Q: What are the target and the starting design?

A: The target is the Act minimal PKS acyl carrier protein from Actinomycetes: MSTLDMPRLKEIMRATADEDTDVDWEGDLLDQPFTDMGFDSLAVLEIATSIQQRFGLVMPDEVVAELTTPRSVIDYVNAHRPATA

The starting design is a 67-residue minibinder: MSEKIEKEIEELRKKFIRKMRRILKLIEGVEGSEDSPNADSRLEFIIKEAINEIRDFIRRLRELMQQ

The predicted pose of the binder on its target:
């Protein structure tokens, strides 16, 4: 079973990004708040929805509200992904 | 009417449409996972955010039109 890493998260972020986002895709994004990159609460929810579908896990709304950086997303997903074969 | 104000109104409209499209996409995502344990609360959150965006759009548009 796969884990979440920054390249995979970047693909999801690219699919969510729009004209309102301002992302330095070449930079180190791990600790950049999503809001600093122009992802509002609805955009972050869209990212979370994509992760739920790809990894088969549930991200309750209160958890999504705490996921402020790419690092927090990666840490959560890898700690909570199903341990299935 | 000021060309600057007209440009600001157009940018406001574009941003509003983008936000509405995202809201619709999120709603469609919830409908596709109705068996999810958090589907109802997520839909409520999305609706609340949509209402807030509509109210903000109307307020900001009214402010620009009064200039």

All structures and effects on binding here are computed, so they are plausible guesses rather than measurements.

Q: How does the binder sit?

A: Its first helix sets Arg18, Arg22 and Lys25 against acidic target residues, among them Asp18, Glu19, Asp20 and Glu46. Both helices cover the target's exposed Leu42 and Leu45, while the connecting loop reaches target Val58 and Met59.

Q: What happens when the binder has glycine 29 changed to isoleucine and arginine 55 to aspartate?

A: The pair is predicted to boost binding and becomes the baseline. Gly29 makes no lasting contact, whereas Ile29 rests on target Glu46 and Thr49. Position 55 stays off the interface. The added nonpolar surface plausibly helps, though neither mutation is tested alone.

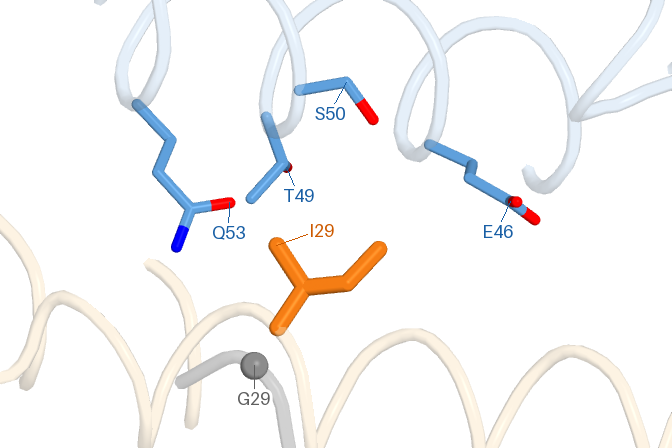
Glycine 29 to isoleucine near target Glu46, Thr49, Ser50 and Gln53, with the old side chain gray, the new orange and target residues blue. These views use one predicted model apiece and draw its polar contacts as dashes; the text goes by what most predictions agree on, which may be fewer bonds.

Q: And lysine 15 to arginine with arginine 22 to lysine?

A: This variant ranks far lower. Arg22 hydrogen-bonds to the target's Thr16 backbone, pairs with Asp18 and Glu46, and lies against Leu42 and Ala43. Lys22 keeps only the Asp18 salt bridge, a likely cost. Either residue at 15 merely grazes target Asp20.

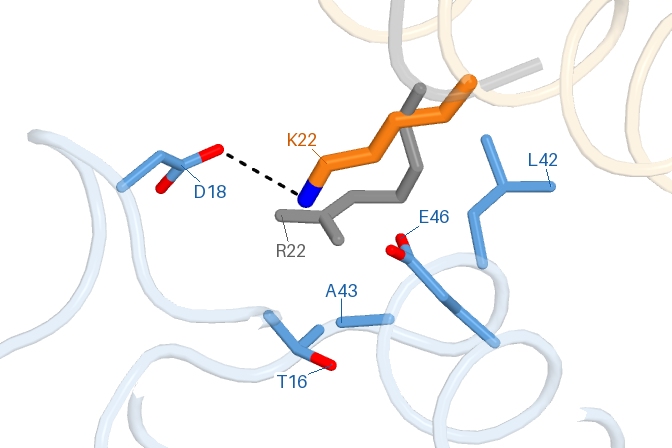
Arginine 22 to lysine beside target Thr16, Asp18, Leu42, Ala43 and Glu46.

Q: What about glutamate 49 to leucine with arginine 62 to alanine?

A: It outperforms the baseline in silico, and both mutations carry forward. Leu49 contacts target Leu42 as the glutamate does, but a hydrocarbon side chain presumably suits that greasy neighbor better. Position 62 touches nothing on the target, though its contribution cannot be separated.

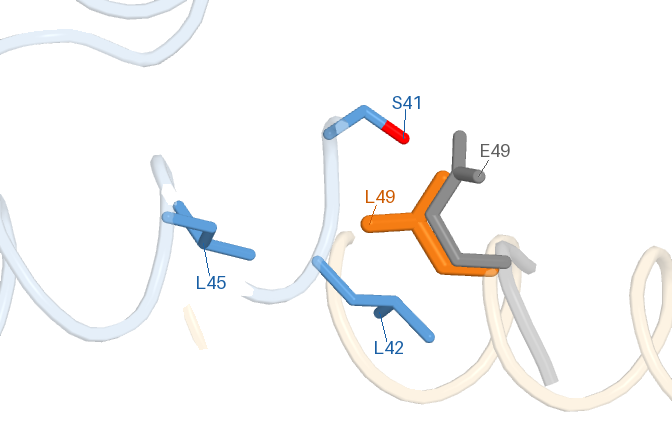
Glutamate 49 to leucine near target Ser41, Leu42 and Leu45.

Q: Lysine 15 to arginine with phenylalanine 45 to leucine?

A: This ranks higher and is the new baseline. The binder's Leu45 meets target Leu45 and Asp61, just like the phenylalanine, and position 15 loses its faint touch on Asp20. The contacts do not explain the gain.

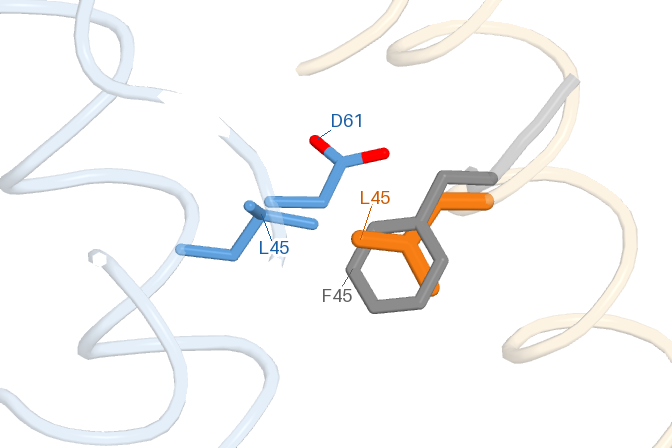
Phenylalanine 45 to leucine against target Leu45 and Asp61.

Q: Lysine 14 to arginine with lysine 25 to alanine?

A: Together they are predicted to diminish binding. Arg14 gains a salt bridge to target Glu19, but alanine cannot replace Lys25's salt bridge to Glu46 or its hydrogen bond to the Ala15 backbone. Binder Arg22 also loses hold of target Thr16 and Ala43.

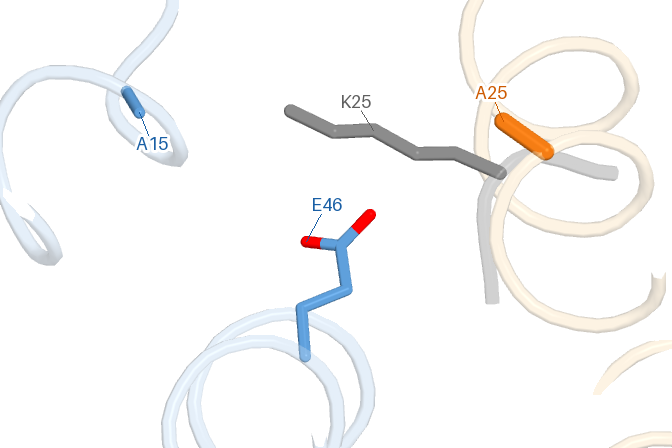
Lysine 25 to alanine near target Ala15 and Glu46.

Q: What does arginine 22 to lysine do alone?

A: It ranks far lower. Lys22 retains the bonds to target Thr16, Asp18 and Glu46 but leaves Ala43. Arginine's broad, flat guanidinium group probably engages several partners at once better than lysine's single amino group.

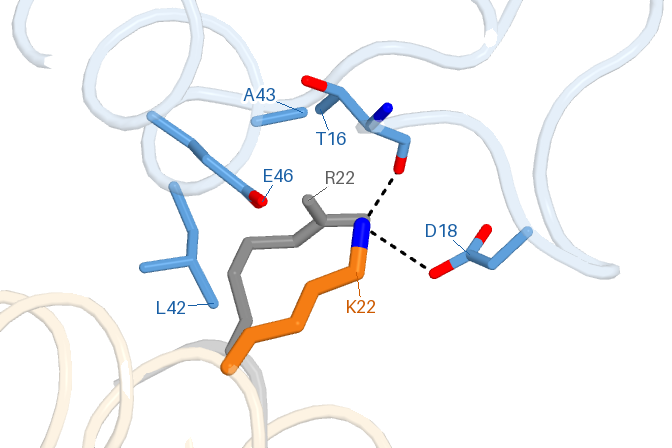
Arginine 22 to lysine among target Thr16, Asp18, Leu42, Ala43 and Glu46.

Q: And arginine 22 to lysine with aspartate 40 to arginine?

A: That underperforms heavily in silico. Lys22 keeps its polar partners but lifts off target Leu42 and Ala43. Binder position 40 makes no steady contact with either charge.

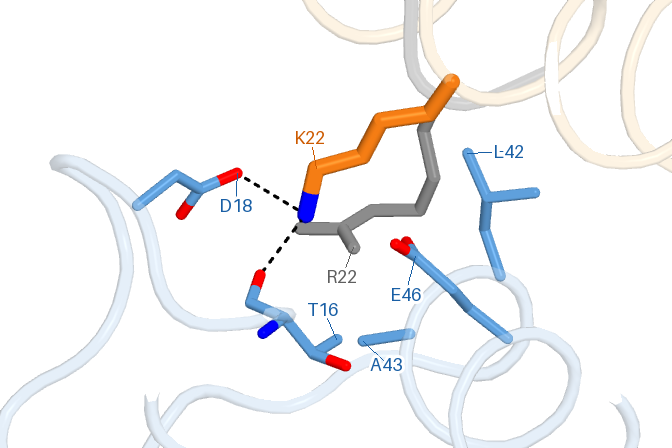
Arginine 22 to lysine, with target Thr16, Asp18, Leu42, Ala43 and Glu46.

Q: Glutamate 10 to alanine with arginine 22 to lysine?

A: The variant ranks lower. Position 10 remains clear of the target. Lys22 preserves the salt bridges but loses target Thr16 and Ala43, while binder Arg18 shifts toward target Asp18.

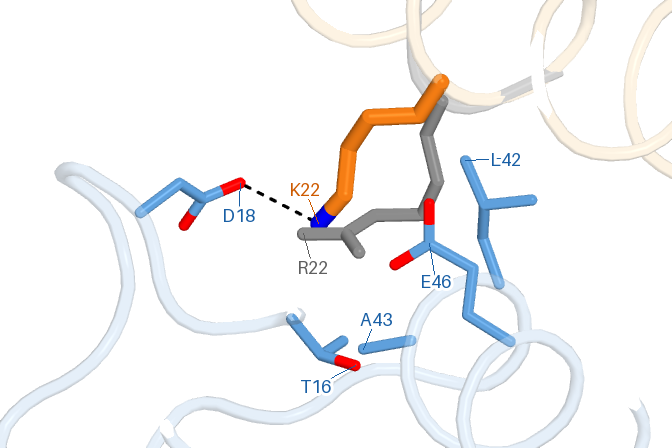
Arginine 22 to lysine near target Thr16, Asp18, Leu42, Ala43 and Glu46.

Q: Lysine 14 to arginine with arginine 22 to lysine?

A: This is predicted to diminish binding. Arg14 finds no partner, Lys22 misses target Ala43, and binder Lys25 lets go of target Ala15 and Glu46, suggesting that the disturbance spreads along the helix.

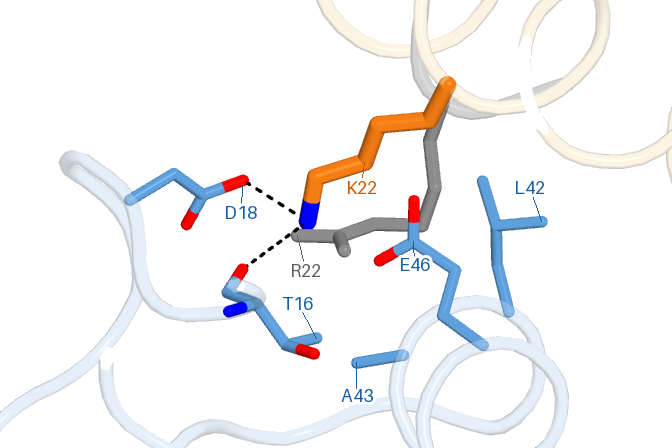
Arginine 22 to lysine, facing target Thr16, Asp18, Leu42, Ala43 and Glu46.

Q: Arginine 22 to alanine with serine 36 to histidine?

A: The pair ranks far lower. Ala22 is too short and uncharged to replace arginine's bonds, and only brushes target Leu42 and Glu46. His36 gives up the hydrogen bond that Ser36 makes to target Gln52 in the baseline. Both losses may matter.

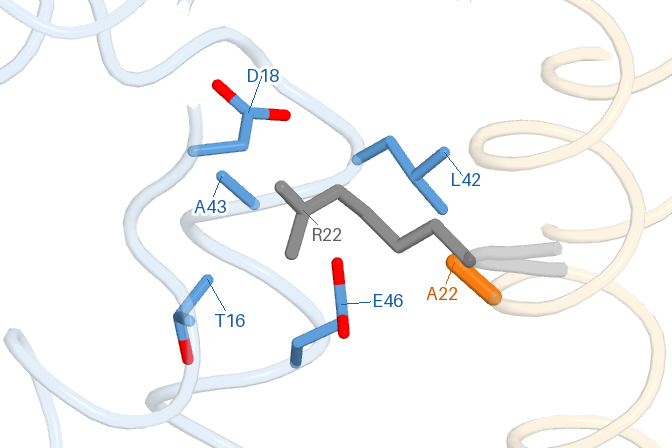
Arginine 22 to alanine beside target Thr16, Asp18, Leu42, Ala43 and Glu46.

Q: Isoleucine 23 to valine?

A: This mutation is predicted to boost binding and joins the baseline. Valine, one carbon smaller, still contacts target Leu42. Binder Leu49 now reaches target Ser41, while Lys19 leaves Leu42. The trimmed side chain may let the helices settle more comfortably.

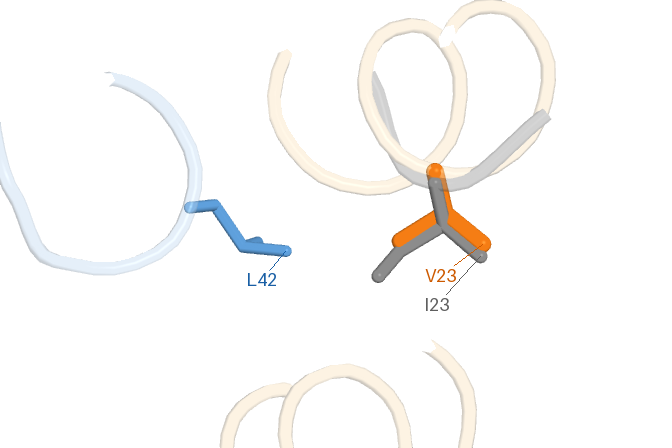
Isoleucine 23 to valine against target Leu42.

Q: How does lysine 14 to arginine with arginine 22 to lysine fare on this baseline?

A: It underperforms in silico. Arg14 has no steady partner, Lys22 keeps the polar bonds without resting on target Leu42 or Ala43, and binder Ile29 loses target Gln53.

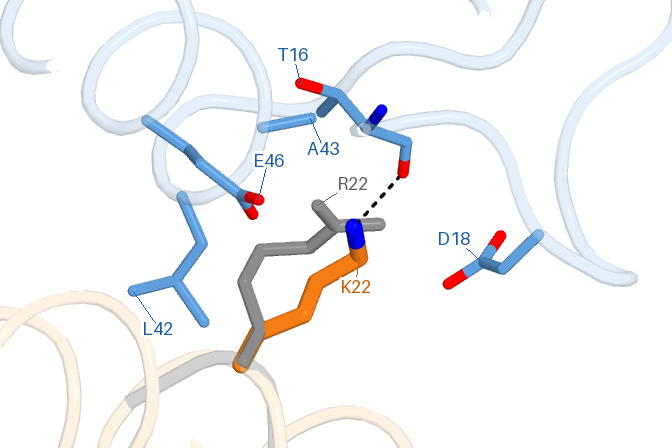
Arginine 22 to lysine amid target Thr16, Asp18, Leu42, Ala43 and Glu46.

Q: Glutamate 11 to serine with arginine 22 to lysine?

A: This ranks far lower. Neither residue at 11 engages the target. Lys22 holds most of arginine's partners except Ala43, so the contacts hardly account for so large a drop.

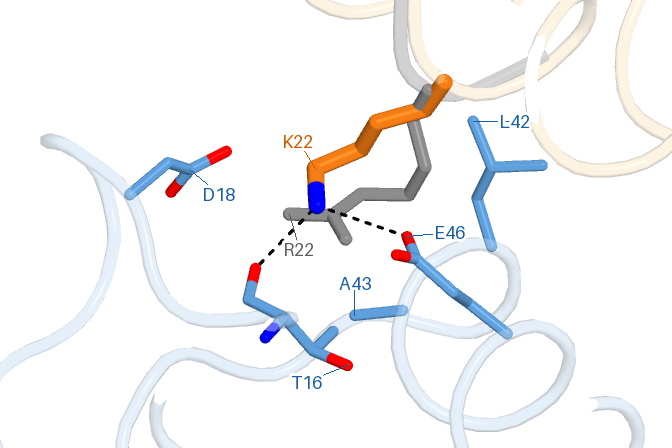
Arginine 22 to lysine next to target Thr16, Asp18, Leu42, Ala43 and Glu46.

Q: Lysine 14 to arginine by itself?

A: It ranks about level with the baseline and is not kept. Arg14 adds a salt bridge to target Glu19, but such a peripheral pair probably gains little over contact with water. This points to the partner mutations as the cause when variants containing Arg14 rank lower.

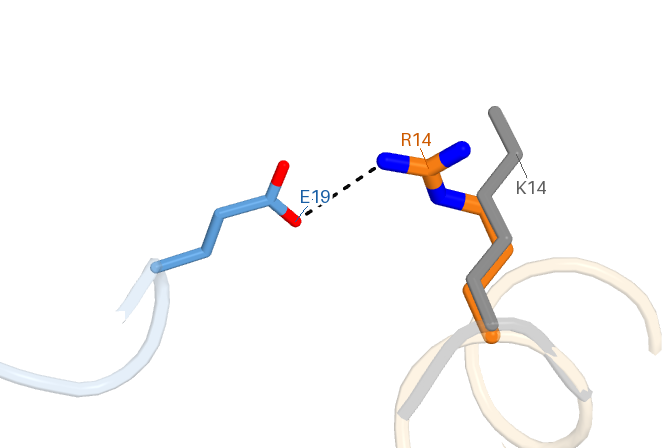
Lysine 14 to arginine near target Glu19.

Q: Arginine 22 to lysine with glutamate 44 to alanine?

A: The combination is predicted to diminish binding. Position 44 stays out of contact, and Lys22 again keeps the polar bonds while withdrawing from target Leu42 and Ala43.

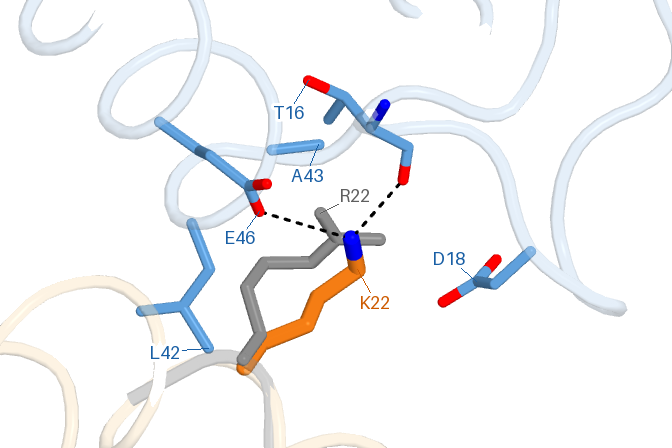
Arginine 22 to lysine alongside target Thr16, Asp18, Leu42, Ala43 and Glu46.

Q: Asparagine 38 to leucine with arginine 42 to tryptophan?

A: The variant ranks lower. Leu38 spreads over target Val58, Met59 and Pro60, and Trp42 covers a stretch from Leu45 to Val64, keeping the Met59 backbone bond. But Asn38's hydrogen bond to target Gln52 goes, as do Arg42's bonds to Thr49 and Asp61. Extra packing apparently cannot repay these polar losses.

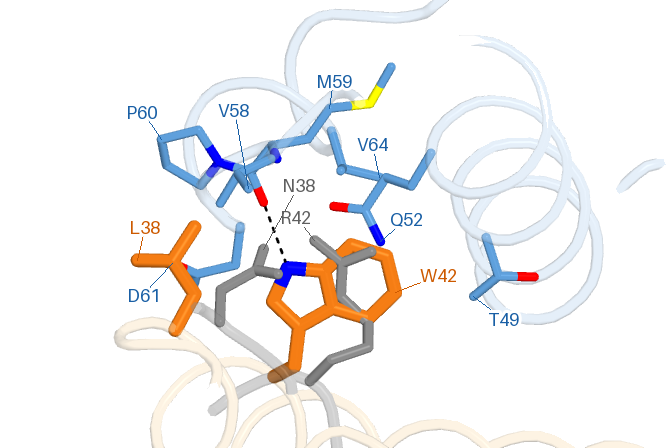
Arginine 42 to tryptophan and asparagine 38 to leucine near target Thr49, Gln52, Val58, Met59, Pro60, Asp61 and Val64.

Q: Arginine 18 to serine with asparagine 38 to lysine?

A: It underperforms by a wide margin in silico. Serine forfeits Arg18's salt bridges to target Glu19 and Asp20. Lys38 abandons target Gln52 and Val58, scarcely reaching Pro60, and binder Ser36 and Pro37 also detach. Either site could be responsible.

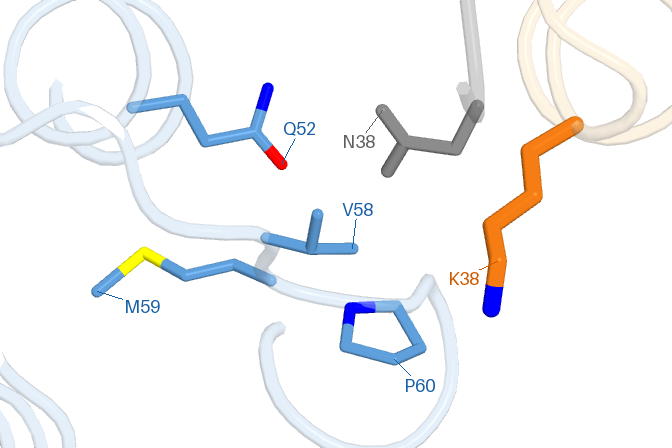
Asparagine 38 to lysine near target Gln52, Val58, Met59 and Pro60.

Q: Arginine 18 to threonine with arginine 22 to lysine?

A: This ranks far lower. Thr18 loses target Glu19 and Asp20 and just skims Asp18, while Lys22 loses Glu46 and Ala43. Since Lys22 is costly even alone, threonine's share is uncertain.

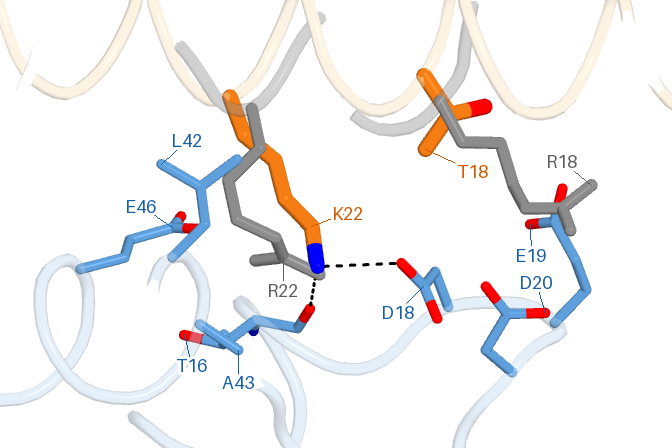
Arginine 22 to lysine and arginine 18 to threonine near target Thr16, Asp18, Glu19, Asp20, Leu42, Ala43 and Glu46.

Q: Which design comes out best?

A: The one carrying Arg15, Val23, Ile29, Leu45, Leu49, Asp55 and Ala62. It ranks far higher than the start, with a confidently predicted interface: MSEKIEKEIEELRKRFIRKMRRVLKLIEIVEGSEDSPNADSRLELIIKLAINEIDDFIRRLAELMQQ

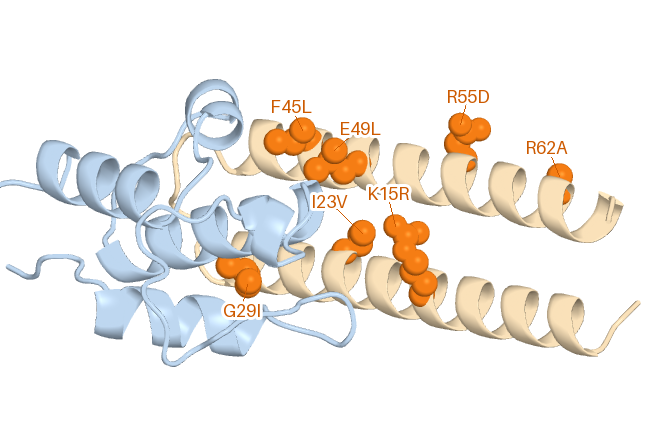
The final complex, target pale blue and binder pale orange, with side chains that differ from the start as orange spheres.

Q: What does this target want from a binder?

A: The predictions favor positive side chains along its acidic patch. Arginine at binder position 22 has the firmest support, since every variant replacing it ranks lower, even with lysine. Arg18, facing target Glu19 and Asp20, and Lys25, facing Glu46, also look worth keeping, though each is changed only alongside another mutation.

Over target Leu42, Leu45 and Thr49, the predictions favor modest aliphatic side chains: the binder's Val23, Leu26, Ile29, Leu45 and Leu49. Around target Gln52 and Asp61, they favor polar partners, supplied by binder Ser36, Asn38 and Arg42. They argue against shortening the interface's basic residues, trading those polar bonds for hydrophobic bulk, or counting on an extra salt bridge at the rim.